Design review of a nanobody against a YolD-like protein

A tyrosine with its backbone open to strand pairing marked the site on the target, a YolD-like protein from the Bacillus cereus group. The binder was a nanobody (VHH). All structures and binding outcomes were computed, and none was measured.

Target sequence: MYEKQNEVPMPILDEQKLELFNEIVCCAMAENKQVSISYQKQNKVYSEVGYIHYYDMVCNELRFRNQHDNVLYIKINHVTDIKYT

Starting nanobody: QVQLQESGGGLVQPGGSLRLSCAASGDVFDLNAGGWYRQAPGHQRELVAVKYPSGSTKYTESVKGRFTISRDNARKMVYLQMNSLKPEDTAVYYCNALISRRVGGRLLLGLYWGQGTQVTVSS

Folding the sequences together gives this model.
Amino acid sequence: MYEKQNEVPMPILDEQKLELFNEIVCCAMAENKQVSISYQKQNKVYSEVGYIHYYDMVCNELRFRNQHDNVLYIKINHVTDIKYT
Amino acid sequence: QVQLQESGGGLVQPGGSLRLSCAASGDVFDLNAGGWYRQAPGHQRELVAVKYPSGSTKYTESVKGRFTISRDNARKMVYLQMNSLKPEDTAVYYCNALISRRVGGRLLLGLYWGQGTQVTVSS
């Protein structure tokens, strides 16, 4: 059982979600695998297919190269979904 | 700058063993994952083994039970122990590694590749 969830009134879902996405990012990078990434910017949701080129672990920002060879910078806390394609 | 350098390749008879090493040098803060890939003439490069940041591993089916990947984060090394080698294991073997670098106030995680080392298994 999650004793920390019961003791700390914080956005546990957001923290658990960020840890899950960090793991997926690292695994996808380690396997050099294409992913589908969905993210929120302002009030809009965007989706891209491509590769994670670099991950800034201090700023939690992904440098993403999509299938059109365009580079995008995506904050991981704005990500709504990452999955292998 | 980060460089990966493979060593340990060569010519070996069927049934023999080789240990491949991959050394990361340069601006390496941490080595978070490592992998080995191979490319035989006329074929696409294929995954052989990967060791994830969690410590879990994945192997292509044809090498399971014969090959073992390991890494030493303190020494910035990735290894591939190859036992019971077969002629079909003949290929150029490439290491890669997921490496974090400290750049100013940033910690950048990226994937780096070595130059490759030839492994030849023949009678």

Numbering ran sequentially along each chain, with no antibody scheme. That tyrosine, target Y55, shared a backbone hydrogen bond with L109 in the binder's CDR3, and binder L107 paired likewise with target M57. A target helix formed the other half of the site, where binder L98 lay against C26, M29 and A30, and the CDR2 residues Y52 and K58 engaged E31. Each mutant was built on the best design so far, the incumbent, and compared with it.

Mutant 1. P53L in CDR2 came with L108F and L111P in CDR3. P53 had grazed target C26, L108 had rested on target D56, and L111 had met target N32. With these mutations in place, the binder was predicted to bind far worse. It could not be placed reliably on the target. Proline may have distorted CDR3 near the paired strand, but either larger side chain could also have been responsible.

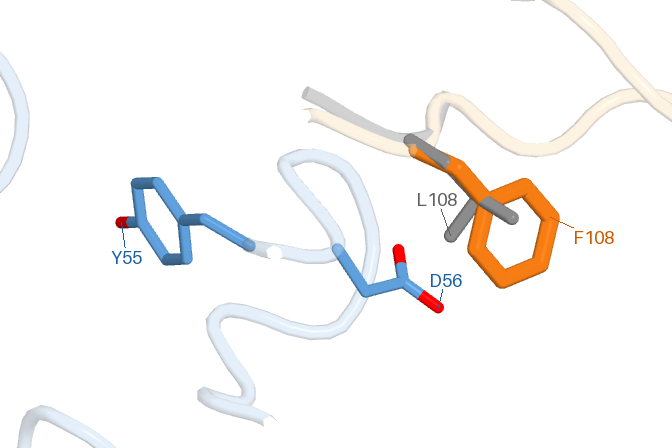
L108F beside target Y55 and D56, laid onto the incumbent's pose, with the old side chain gray, the new one orange and target residues blue. These views use one predicted model apiece and draw its polar contacts as dashes; the discussion ignores those that don't recur across predictions.

Mutant 2. L108P alone replaced the leucine that had rested on target D56. It produced weaker predicted binding. No dependable pose emerged. Position 108 lay between the binder residues that paired with the target's backbone, so proline's restricted geometry probably suited this extended stretch poorly.

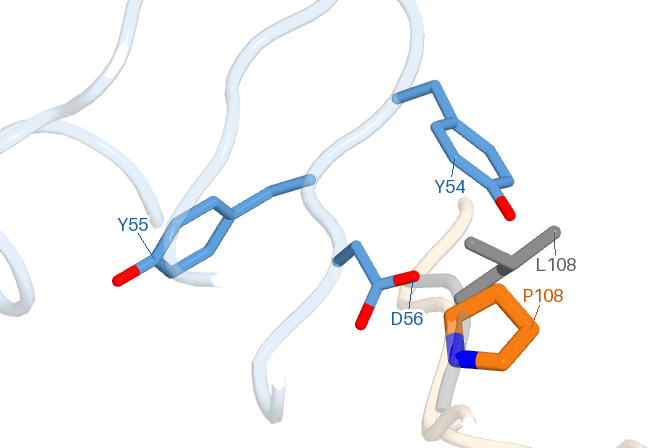
L108P with target Y54, Y55 and D56.

Mutant 3. L98I, L111W and Y112F all fell in CDR3. L98 had covered target C26, M29 and A30, L111 had met target N32, and Y112 had lacked a steady partner. For modelled binding, the combination was very harmful. The pose became uncertain. Branching nearer the backbone at 98 or a bulky indole at 111 might have spoiled the fit, though neither was tested alone.

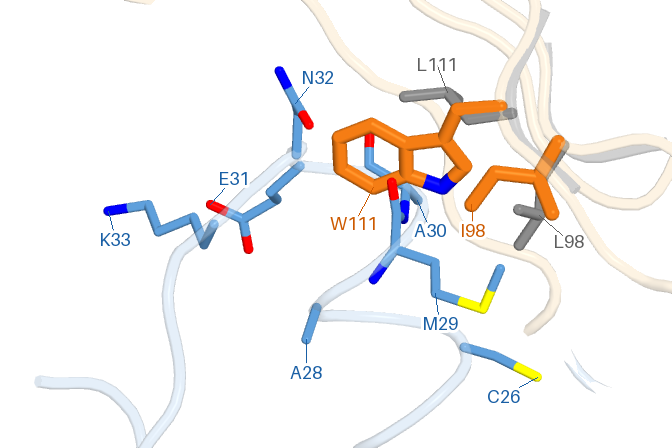
L111W and L98I laid onto the incumbent's pose, around target C26, M29, A30 and N32.

Mutant 4. A33T in CDR1 accompanied G105A and L107F in CDR3. A33 and G105 had only brushed target A30 and V58, respectively, while L107 had both lain against target M57 and bonded to its backbone. So altered, the binder was expected to bind far worse. No trustworthy complex resulted. Every mutation added bulk near the target, which made crowding a plausible cause.

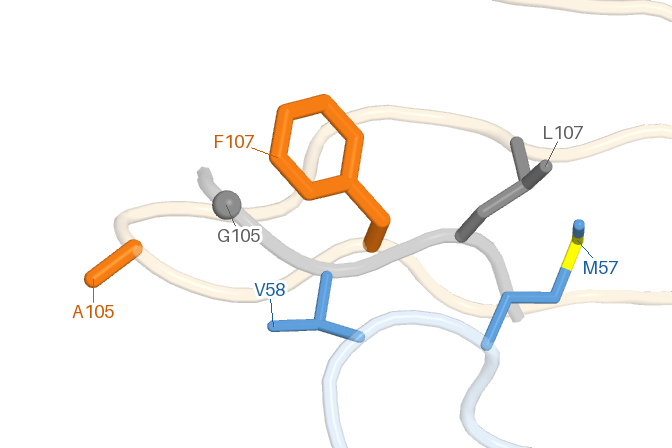
L107F and G105A near target M57 and V58.

Mutant 5. N96L, R106G and G110S changed CDR3. R106 had formed a salt bridge with target D56, whereas N96 had skimmed target A30, and G110 target M29, H53 and Y54. The result was much weaker predicted binding, and the starting design remained the incumbent. The mutant had no settled pose. Losing the charge pair and loosening the loop with glycine offered one explanation, but the other mutations could not be cleared.

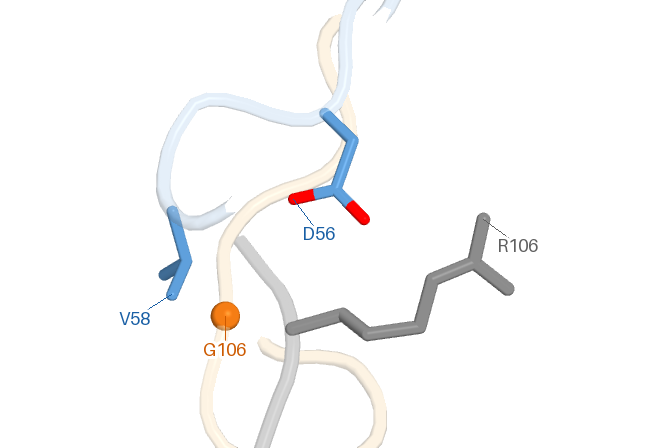
R106G laid onto the incumbent's pose, with target D56 and V58.

Mutant 6. G110Q gave a side chain to the CDR3 glycine that had skimmed target M29, H53 and Y54. For predicted binding it was beneficial, and it was carried forward. The glutamine hydrogen-bonded to target H53 and lay against Y54. Those contacts may have helped, but simply replacing a flexible glycine next to the paired strand could have steadied the loop.

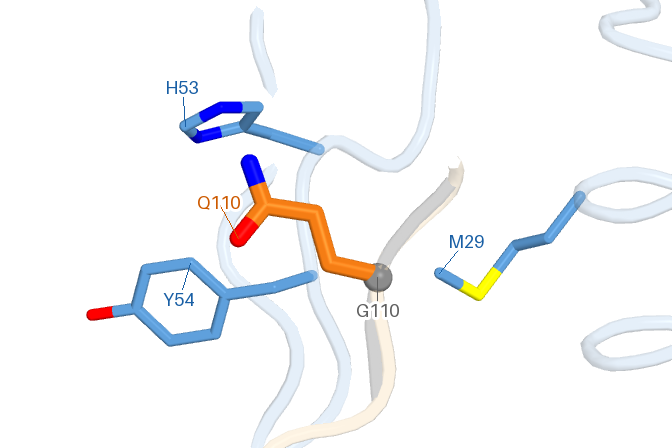
G110Q among target M29, H53 and Y54.

Mutant 7. Y52F and S54N in CDR2 joined G105E in CDR3. Y52 had leaned on target C27 and E31 and hydrogen-bonded to the latter, S54 had made no lasting contact, and G105 had brushed target V58. With all three in place, the binder was modelled to bind better and became the incumbent. F52 kept both neighbours without the hydrogen bond, N54 gained a hydrogen bond to target E23, and E105 stayed marginal. Asparagine's longer reach was a likely contributor, although it was not isolated.

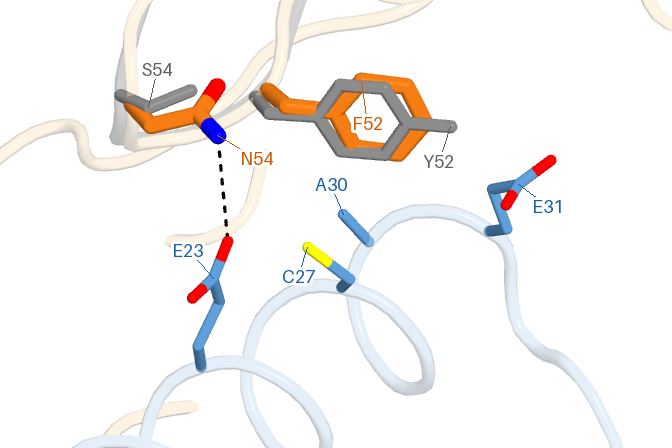
Y52F and S54N facing target E23, C27, A30 and E31.

Mutant 8. R106Y, L109F and L111M altered CDR3. R106 had bridged to target D56 and by now also hydrogen-bonded to Y54. L109 had paired with target Y55 and nestled against Y55 and M57, and L111 had met target N32. The set produced far weaker computed binding. No reliable placement was found. Tyrosine could not supply arginine's charge, and phenylalanine may have been too large at 109.

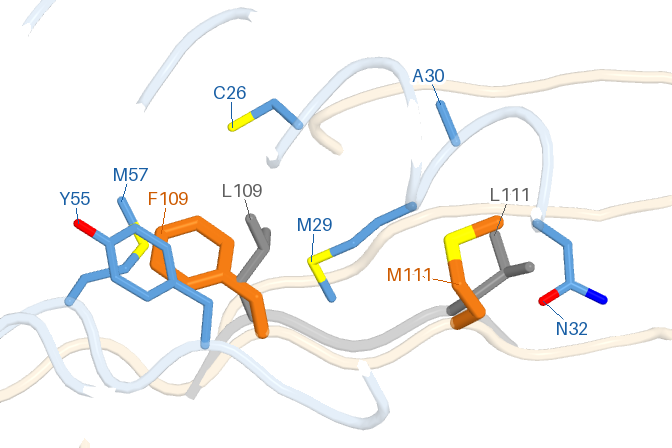
L109F and L111M laid onto the incumbent's pose, near target M29, N32, Y55 and M57.

Mutant 9. F52V was combined with R106Y and L111H. F52 had leaned on target C27 and E31, R106 had held target Y54 and D56, and L111 had touched target N32. For predicted binding, this was severely harmful. The pose was again unresolved. R106Y, shared with the previous mutant, put the salt bridge under suspicion, but both mutants had also replaced L111, and this one had shortened residue 52.

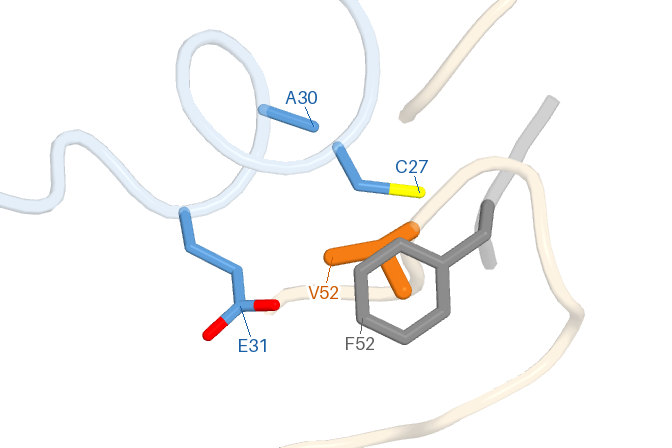
F52V opposite target C27, A30 and E31.

Mutant 10. L98V shortened the CDR3 leucine that had covered target C26, M29 and A30. With valine there, the binder was predicted to bind far worse. V98 reached the same residues, binder Y37 gained a hydrogen bond to the backbone of target A30, and binder L111 gained contact with target M29. The contacts therefore did not explain the loss. Leucine's length and shape probably filled the space against the helix more snugly.

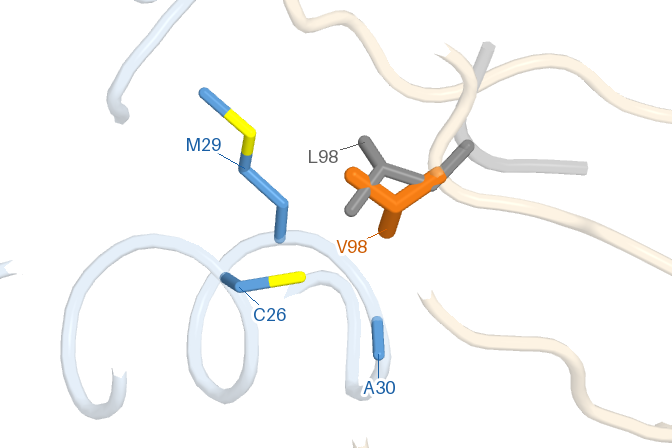
L98V against target C26, M29 and A30.

Mutant 11. L98V returned with E105F and L108F. L98 had sat on the target helix, E105 had brushed target V58, and L108 had rested on target Y54 and D56. Together they produced much weaker modelled binding. Each new side chain kept its predecessor's partners. Binder Y37 again bonded to target A30 and binder W113 met target N32, but R106 lost its hydrogen bond to target Y54. L98V alone was probably enough to explain the outcome, and the phenylalanines did not rescue it.

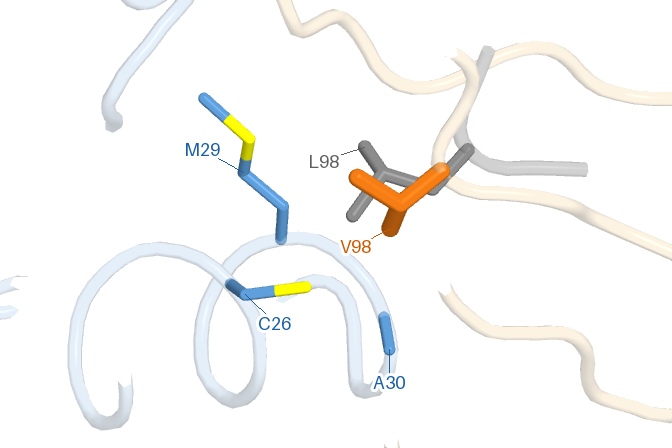
L98V in this combination, with target C26, M29 and A30.

Mutant 12. F29L, F52L and Q110A changed each CDR in turn. F29 had lacked steady target contact, F52 had leaned on target C27 and E31, and Q110 had engaged target H53 and Y54. For predicted binding the set was beneficial, and this mutant became the incumbent. L52 kept only E31, A110 made just glancing contact, and R106 lay less closely on target D56 while retaining its salt bridge. However, binder P53 settled against target C27 and A30, and binder N54 against C27. The smaller residue at 52 may have let CDR2 sit closer to the helix.

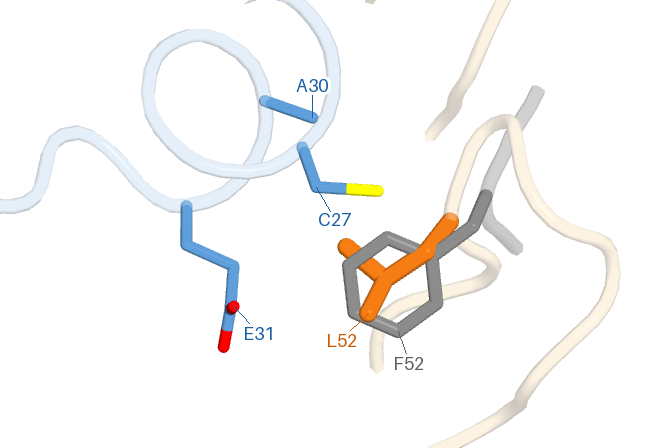
F52L alongside target C27, A30 and E31.

Mutant 13. L108P was tried on the new incumbent, whose leucine had rested on target Y54 and D56. Carrying proline, the binder was expected to bind worse. P108 only grazed target Y55 and D56, although binder R106 regained close contact with D56 and the backbone of L107 hydrogen-bonded to it. Those gains apparently did not repay the lost leucine surface and the backbone constraint, in keeping with mutant 2.

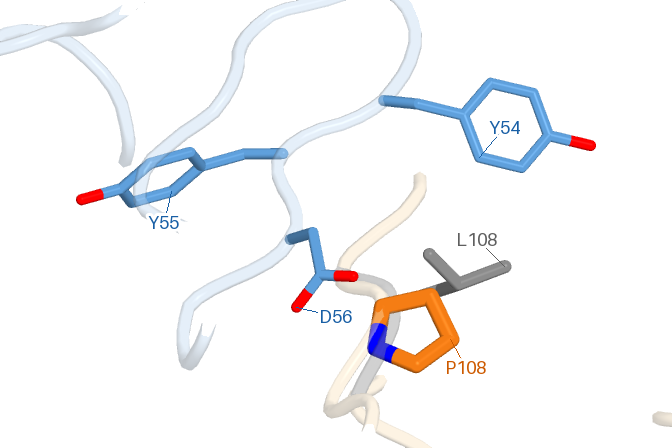
L108P next to target Y54, Y55 and D56.

Mutant 14. L52T and N54L came with R106G. L52 had touched target E31, N54 had bonded to target E23 and lain against C27, and R106 had held target Y54 and D56. The outcome was far weaker predicted binding. No credible pose remained. Leucine could not reproduce the amide's hydrogen bond, nor glycine the salt bridge, so both halves of the interface may have suffered at once.

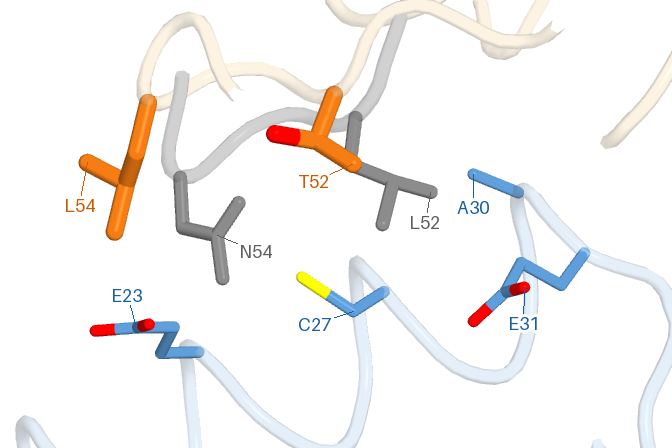
N54L and L52T with target E23, C27, A30 and E31.

Mutant 15. A110Q restored glutamine where alanine had skimmed target M29, H53 and Y54. For computed binding it was essentially inconsequential, and the incumbent kept alanine. The hydrogen bond to target H53 and contact with Y54 returned, while binder L111 lost contact with target A30. These changes may have cancelled out, or the benefit in mutant 6 may have come mainly from removing glycine.

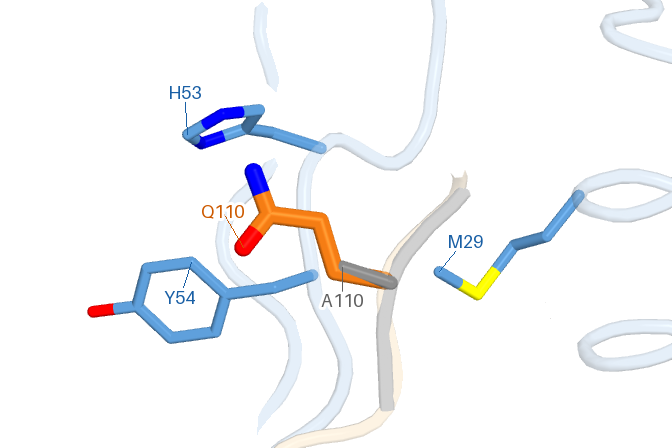
A110Q beside target M29, H53 and Y54.

Mutant 16. V28I in CDR1 accompanied L52Y and A110Q. V28 had made no consistent target contact, L52 had touched target E31, and A110 had skimmed target M29, H53 and Y54. With these in place, the binder was predicted to bind far worse. Y52 recovered target C27 and the hydrogen bond to E31, and Q110 recovered H53 and Y54. Yet binder P53 lost its close fit with target C27 and A30, as did N54 with target E23. Since A110Q alone had been neutral and residue 28 had no steady partner, the likeliest cause was tyrosine holding CDR2 off the helix.

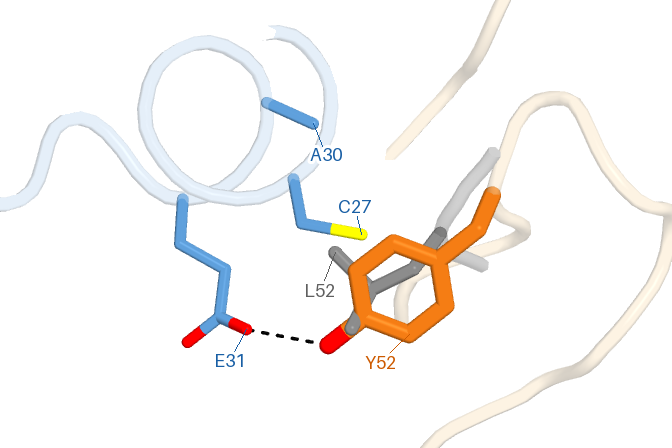
L52Y facing target C27, A30 and E31.

The best design overall was mutant 12, which carried F29L, Y52L, S54N, G105E and G110A relative to the start. It was predicted to bind far better than the starting nanobody, with a confidently modelled interface.

Final nanobody: QVQLQESGGGLVQPGGSLRLSCAASGDVLDLNAGGWYRQAPGHQRELVAVKLPNGSTKYTESVKGRFTISRDNARKMVYLQMNSLKPEDTAVYYCNALISRRVGERLLLALYWGQGTQVTVSS

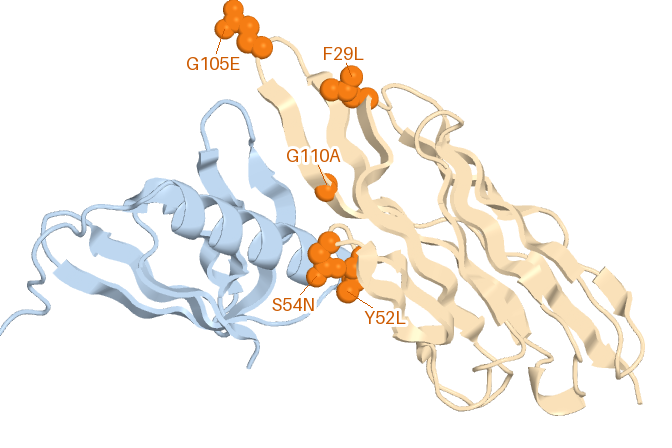
The whole final complex, with the target pale blue, the binder pale orange and side chains that differ from the start as orange spheres.

Along the target's strand, the predictions favored an extended CDR3, with binder L107 and L109 paired to the backbones of target M57 and Y55, and L108 lying over target Y54 and D56. Every incumbent also kept a positive R106 opposite target D56 and an aliphatic L111 against target N32. Replacements at 106, 107, 109 and 111 all fared badly, though only ever in combinations. At binder position 110, glutamine was preferred to glycine, and alanine served about as well as glutamine.

Against the target's helix, the predictions favored leucine at binder position 98, over target C26, M29 and A30. They also favored a close-fitting CDR2, with a medium aliphatic side chain at 52, proline at 53, an amide at 54 for target E23, and K58 paired with target E31. The clearest things to avoid were valine at 98 and proline at 108, followed less certainly by a return to tyrosine at 52 and loss of the charge at 106. An added hydrogen bond did not reliably improve predicted binding, and a snug fit appeared to matter more.